# Reading a nanobody interface, one side chain at a time

A phenylalanine on a β-strand sits at the heart of this site, with other aromatic rings beside it and arginines and a lysine around them. The target is a GCN5-related N-acetyltransferase from Algoriphagus, possibly just one domain of it, and the binder is a nanobody. All the structures and outcomes here come from computation, and none has been measured.

Target sequence: MFYDLLYRPRKSRFEIEVEDHVYAYIYFRKNEDRFELFFTFVPEEFRGKGIGEDLVLKTLDFIKKSGWQEIATCPFILAIKSKVARSHPRRSNRQFQSV

Starting nanobody: QVQLQESGGGLVQPGGSLRLSCAASGLTSGIYVTSWYRQAPGKERELVATTDSINGETQYADSVKGRFTISRDNAKNTVSLQMNSLKPEDTAVYYCNLFEDYEDGTDHYWGQGTQVTVSS

Modelled complex:
């Protein structure tokens, strides 16, 4: 978690600057009270380092804390949301494990 | 004033193939993301496949991976969706969406839709 999330409403994206003038980003479209997160890009030289997941998680947290809803249509974001859901398993005796 | 022209929809049997095309005119920047969405009756619109103009990234919904291929022809500003091994659940209106990133803003454009029907 080495990067600050930047919200760029005029560019319809959330971004992190991974190197001087080099960005990983999520494009959105906004309608009503909802962000649709439809496209994620991580520069090739920065892939495989957890940067994409960090960007996504920070973006989801930002939207939640700002009181907006999100809908992910981007497959990369959907995969991360699915992975996070599996990290908090439910058992037959159904206890929620919290940190 | 971006305009999108979709084509290639139709009626096809299960296991068949169709190729959709989305031709764009009026683009003013080289930075855009083109997506195919689909909407079946009574369902929400869902993202099927996406490609971008700068990096050539492609992304697919899990339900179509291995069956659908998105491709881009930069000379013609055309994005195509090759749909193989079609199933009845692929029946929907397919929409082309183009997101354009300008110097001072962004915008989105929708095609009118083309019907794909997969039926015996």
């Amino acid at each position: 978690m080495f990067y600050d999330l930047l919200y760029r409403p005029r560019k319809s994206r959330f971004e992190i600057e991974v190197e001087d003038h080099v960005y990983a980003y999520i494009y959105f479209r906004k309608n009503e009270d909802r962000f649709e997160l439809f496209f994620t890009f991580v520069p090739e030289e920065f892939r495989g380092k957890g940067i994409g997941e960090d960007l996504v998680l920070k973006t989801l947290d930002f939207i939640k804390k700002s009181g907006w809803q999100e809908i992910a249509t981007c497959p990369f974001i959907l995969a991360i949301k699915s992975k996070v859901a599996r990290s908090h398993p439910r058992r037959s005796n159904r206890q929620f494990q919290s940190v | 004033q971006v305009q999108l022209q979709e084509s290639g929809g139709g009626l096809v049997q299960p296991g068949g193939s169709l190729r959709l095309s989305c031709a764009a005119s009026g683009l003013t920047s080289g930075i855009y993301v083109t997506s195919w969405y689909r909407q079946a009756p009574g369902k929400e619109r869902e993202l099927v496949a996406t490609t971008d103009s700068i990096n050539g990234e492609t992304q697919y919904a899990d339900s179509v991976k291995g069956r659908f291929t998105i491709s881009r022809d930069n000379a013609k500003n055309t994005v195509s969706l090759q749909m193989n091994s079609l199933k009845p659940e692929d029946t929907a209106v397919y929409y082309c969406n183009l997101f354009e990133d300008y110097e001072d803003g962004t915008d989105h454009y929708w095609g009118q839709g083309t019907q794909v029907t997969v039926s015996s």

Residues are numbered sequentially along each chain, not by an antibody scheme. Each design makes a mutation in the nanobody and is compared with the parent, the best design up to that point.

## 1. Tyr102Ser

Tyr102 in CDR3 hydrogen-bonds through its backbone to the target's Lys11. What happens if it becomes serine?

Predicted binding is reduced. Ser102 keeps the backbone bond, so the contacts do not explain the loss. The larger side chain may help support the loop.

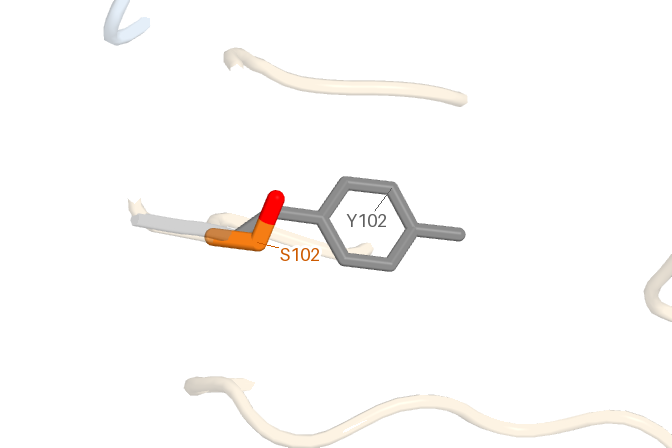
Tyr102Ser, with the old side chain gray and the new one orange; target residues are blue in these close-ups, but none is near enough to be drawn here. The close-ups each come from a single predicted structure, whose polar contacts are dashed; the text follows the consensus of the predictions, so the two can differ.

## 2. Phe99Trp

Phe99 in CDR3 rests against the target's Ser12, Tyr27 and Phe38. How does tryptophan fare there?

Predicted binding is sharply reduced, and the nanobody cannot be placed on the target with confidence. The double ring is probably too large for this space.

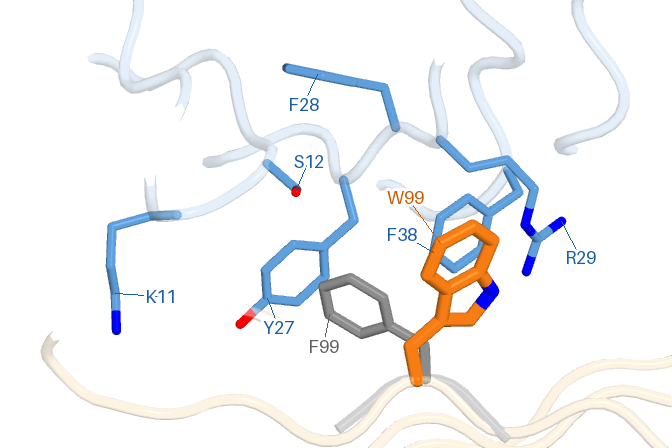
Phe99Trp laid onto the parent's pose, with target Lys11, Ser12, Tyr27, Phe28, Arg29 and Phe38.

## 3. Val33Ala

Val33 in CDR1 meets the target's Tyr27, Phe38 and Phe39. What does trimming it to alanine do?

It greatly reduces predicted binding, and no reliable pose emerges. Removing two methyl groups likely leaves a gap among the aromatic rings.

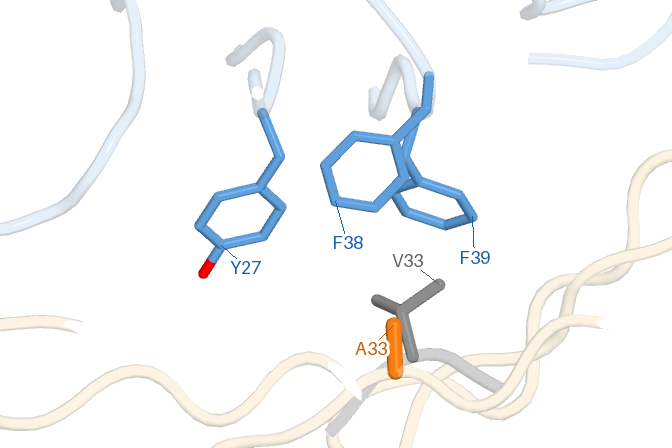
Val33Ala beside target Tyr27, Phe38 and Phe39.

## 4. Asn55Tyr

Asn55 in CDR2 lies against the target's Phe41. What follows from putting tyrosine next to that ring?

Predicted binding is reduced by a wide margin. Tyr55 still touches Phe41 and gains no new partner. The contacts leave the drop unexplained, though the long side chain may fit poorly.

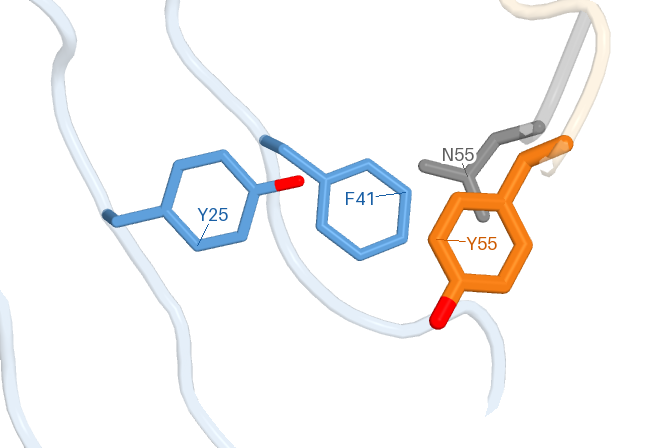
Asn55Tyr near target Tyr25 and Phe41.

## 5. Gln59Asn

Gln59 in CDR2 contacts the target's Phe39 and Pro75 and hydrogen-bonds to the backbone of its Thr40. How does the shorter asparagine compare?

Predicted binding is much reduced, and the pose becomes uncertain. The amide is the same, so reach is the likely issue: one carbon less may put the target's backbone out of range.

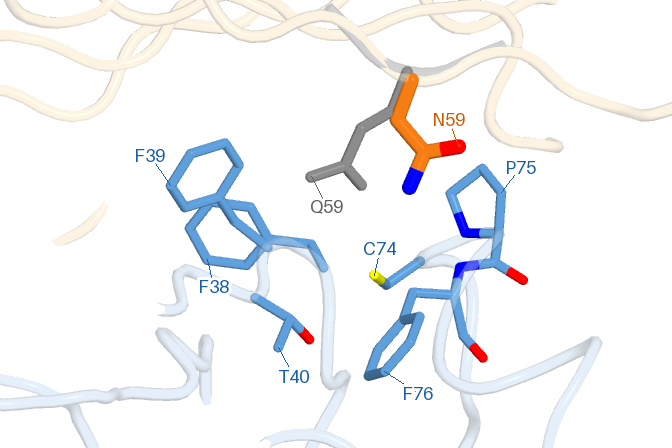
Gln59Asn laid onto the parent's pose, with target Phe38, Phe39, Thr40, Cys74, Pro75 and Phe76.

## 6. Ile31Asn

Ile31 in CDR1 only grazes the target's Tyr27. What is the effect of a polar asparagine here?

Predicted binding is improved, and this design becomes the parent. Asn31 touches Tyr27 just as lightly, so no new contact accounts for the gain. A polar residue may suit the edge of the interface, or favor the loop's shape.

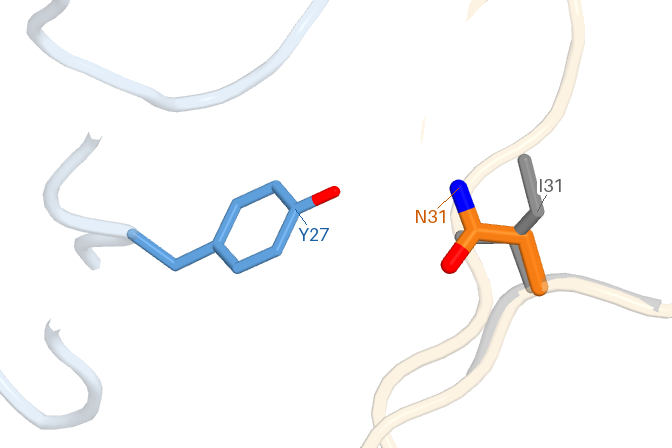
Ile31Asn beside target Tyr27.

## 7. Glu57Asp

Glu57 in CDR2 lies along the target's Phe39 and Phe41 and forms a salt bridge with its Arg47. What changes with aspartate?

Predicted binding is greatly reduced. Asp57 retains the salt bridge and the Phe41 contact but loses Phe39. Charge alone seems insufficient, and glutamate's extra methylene probably matters for covering that ring.

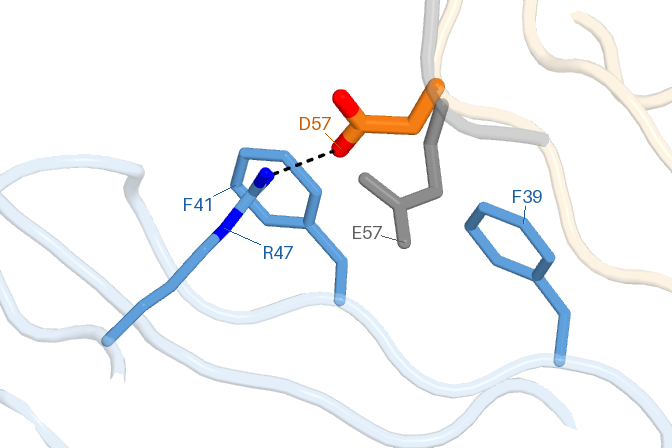
Glu57Asp with target Phe39, Phe41 and Arg47.

## 8. Gly105Asn

Gly105 in CDR3 brushes the target's Arg10. What comes of giving it an asparagine side chain?

The mutation reduces predicted binding. Asn105 makes only the same faint contact, while the backbone bond from the nanobody's Tyr102 to the target's Lys11 disappears. Glycine allows backbone angles that other residues resist, and the loop may rely on that freedom.

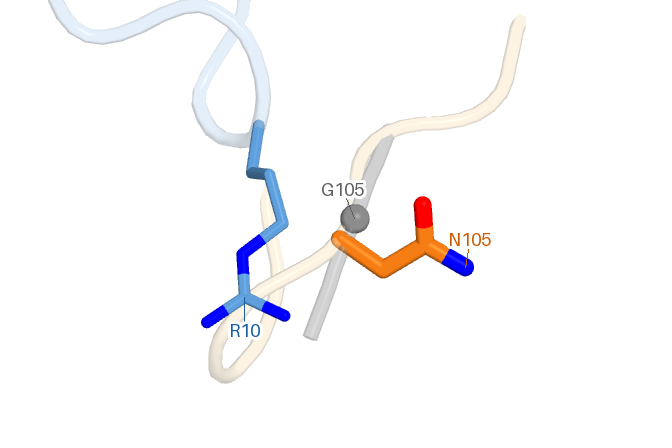
Gly105Asn near target Arg10.

## 9. Asp101Tyr

Asp101 in CDR3 forms a salt bridge with the target's Lys11, and both touches and hydrogen-bonds to its Tyr27. How does tyrosine do in its place?

Predicted binding is steeply reduced, with no trustworthy pose to inspect. Tyrosine removes the charge and adds bulk, and either could be responsible.

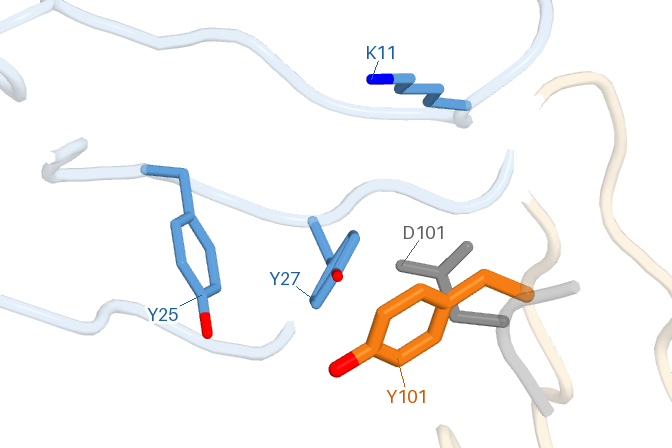
Asp101Tyr with target Lys11, Tyr25 and Tyr27.

## 10. Asn55His

The parent still has Asn55 against the target's Phe41. What does histidine do at this position?

It improves predicted binding and is carried forward alongside Asn31. His55 keeps the Phe41 contact and adds a hydrogen bond to the target's Tyr25. Its compact ring apparently places a nitrogen where it can make a bond that neither asparagine nor tyrosine makes.

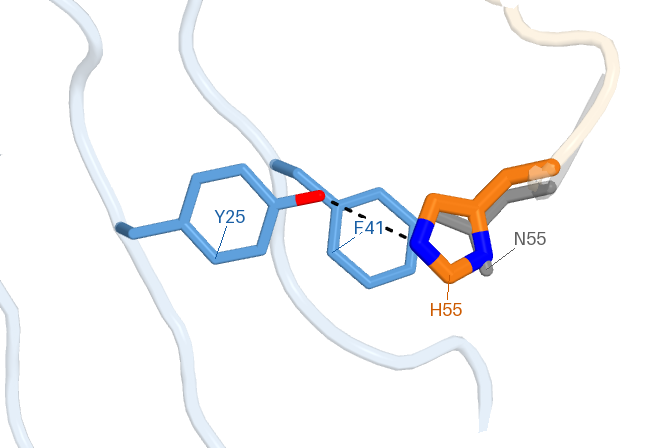
Asn55His with target Tyr25 and Phe41.

## 11. His108Asp

In the current parent, His108 in CDR3 leans on the target's Arg29. What happens when it becomes aspartate?

Predicted binding is improved, so Asp108 joins Asn31 and His55 in the parent. It stays against Arg29 and now forms a salt bridge with it, and the nanobody's framework Trp110 also comes into contact with that arginine. Pairing opposite charges is the likely source of the gain, perhaps helped by the tryptophan.

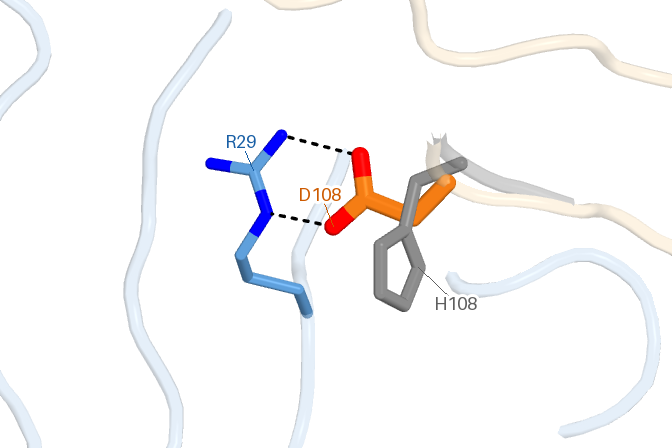
His108Asp beside target Arg29.

## 12. Val33Phe

Val33 still sits among the target's Tyr27, Phe38 and Phe39. How does phenylalanine fare among them?

Predicted binding is reduced. Phe33 touches the same rings, but may crowd them. Since alanine also does worse, this space appears to suit a side chain of about valine's size.

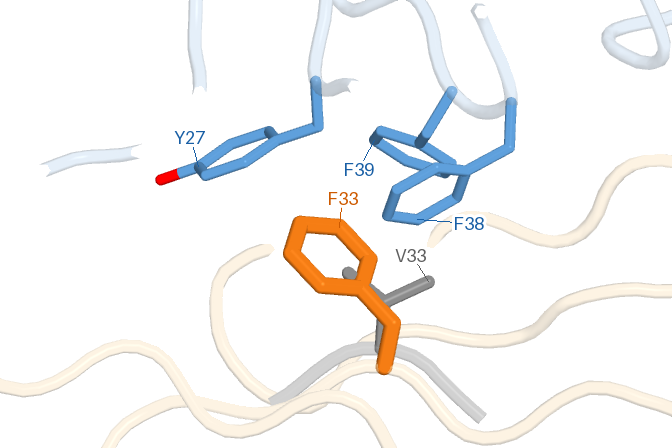
Val33Phe with target Tyr27, Phe38 and Phe39.

## 13. Phe99Tyr

Phe99 contacts the target's Ser12, Tyr27 and Phe38. What does tyrosine's added hydroxyl do?

The result is reduced predicted binding. Tyr99 stays against Tyr27 and Phe38, and hydrogen-bonds to the target's Ser12 and to the backbone of Ser12 and Phe28. Those bonds may not repay the cost of stripping water from the hydroxyl and fitting it into a tight space.

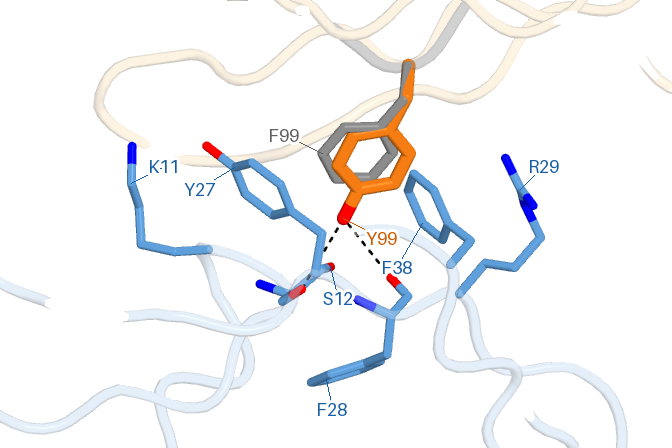
Phe99Tyr with target Lys11, Ser12, Tyr27, Phe28, Arg29 and Phe38.

## 14. Tyr102Met

Tyr102 meets the target's Lys11 through a backbone hydrogen bond. How does methionine compare?

Predicted binding is essentially unchanged, and the parent stays. Met102 keeps the bond, although the nanobody's Asp108 loses its close packing with the target's Arg29. Taken with the serine result, this suggests that side-chain bulk helps at 102 but a ring is unnecessary.

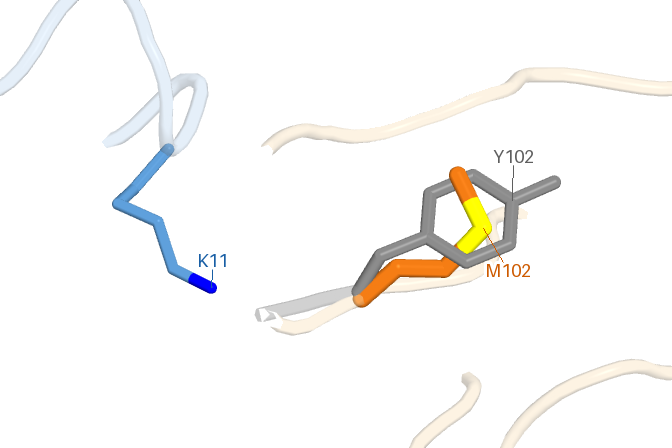
Tyr102Met near target Lys11.

## 15. Thr50Gly

Thr50 in CDR2 touches the target's Phe39. What follows if glycine removes that side chain?

Predicted binding is about unchanged, so Thr50 is retained. Gly50 makes no lasting contact with the target. The nanobody's Glu57 loses Phe39, and its Gln59 switches its hydrogen bond from the backbone of the target's Thr40 to that of Phe38. The rearrangement may offset the losses, and it cautions against blaming the Glu57Asp result on the Phe39 contact alone.

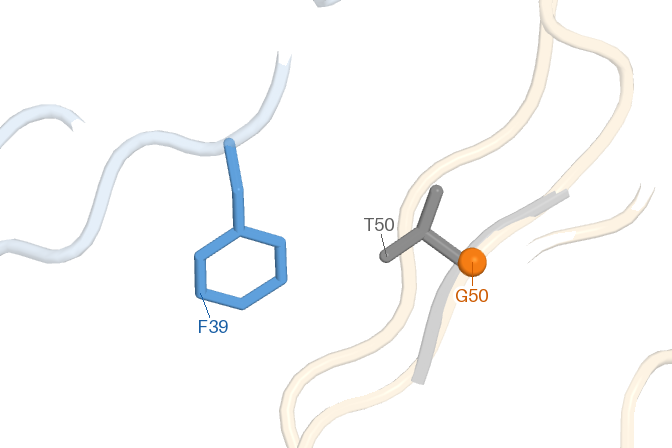
Thr50Gly beside target Phe39.

## 16. Asn97Asp

Asn97 in CDR3 hydrogen-bonds to the target's Arg29. What does aspartate's negative charge do here?

It leaves predicted binding more or less unchanged and is not carried forward. Asp97 turns the hydrogen bond into a salt bridge. With the nanobody's Asp108 already paired to Arg29, another acid may gain only as much as it costs to bury.

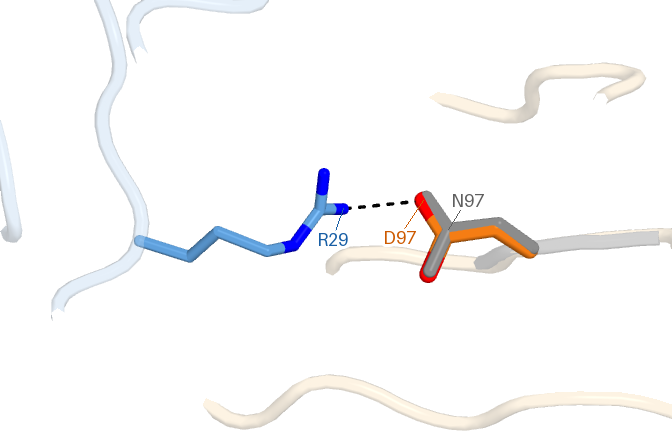
Asn97Asp beside target Arg29.

## 17. Phe99Leu

Phe99 remains against the target's Ser12, Tyr27 and Phe38. How does the aliphatic leucine do?

Predicted binding is roughly unchanged, and the parent keeps Phe99. Leu99 holds on to Tyr27 and Phe38 but lets go of Ser12. Elsewhere, the nanobody's Tyr37 and Leu47 gain packing with the target's Glu36 and Phe38 respectively, and its Thr106 forms a backbone-to-backbone bond with the target's Arg10. Asp108 loses its packing with the target's Arg29. Position 99 seems to need a nonpolar side chain no larger than phenylalanine, aromatic or not.

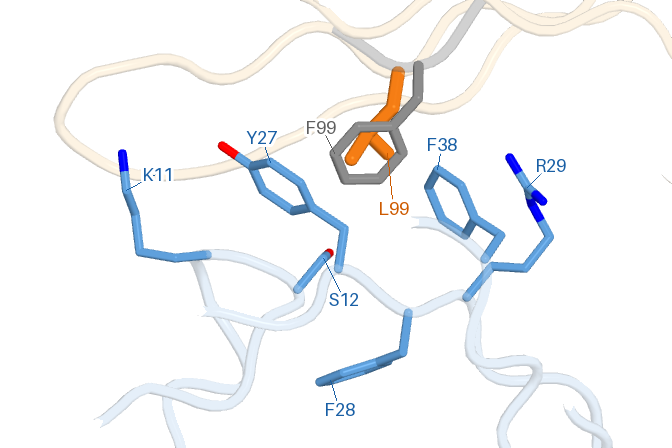
Phe99Leu with target Lys11, Ser12, Tyr27, Phe28, Arg29 and Phe38.

## What this target wants

The best design is Ile31Asn/Asn55His/His108Asp. Its predicted binding is greatly improved over the starting nanobody, and its interface is modelled with confidence.

Final nanobody: QVQLQESGGGLVQPGGSLRLSCAASGLTSGNYVTSWYRQAPGKERELVATTDSIHGETQYADSVKGRFTISRDNAKNTVSLQMNSLKPEDTAVYYCNLFEDYEDGTDDYWGQGTQVTVSS

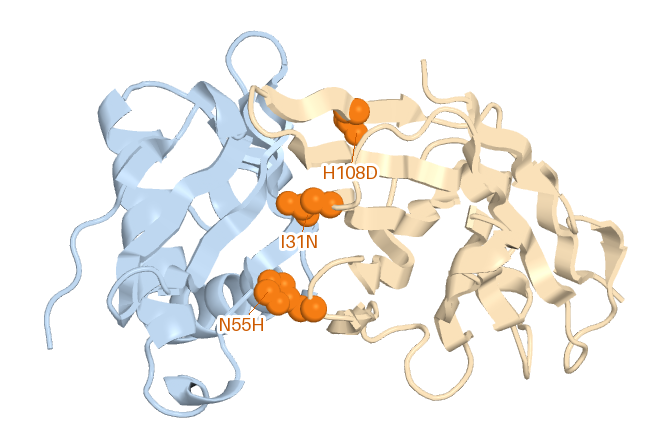
The final complex, with the target pale blue, the nanobody pale orange and the side chains that differ from the start as orange spheres.

Against the target's Tyr27, Phe38 and Phe39, the predictions favor closely fitted nonpolar side chains: valine at nanobody position 33, and phenylalanine or leucine at 99. They favor the full length of Glu57, which reaches the target's Arg47, and of Gln59, which reaches its backbone. Histidine at 55 suits the target's Tyr25 and Phe41.

For the target's basic residues, they favor Asp101 facing Lys11 and Asp108 facing Arg29, while a further acid at 97 brings no clear gain. At the nanobody's edges they prefer asparagine to isoleucine at 31, glycine at 105, and a sizeable side chain at 102. Position 50 tolerates losing its side chain.

The predictions argue against shrinking or enlarging Val33, shortening Glu57 or Gln59, putting serine at 102 or asparagine at 105, and placing tryptophan at 99 or tyrosine at 55, 99 or 101. On this surface, they favor new polar bonds only when the side chain that makes them also appears to fit.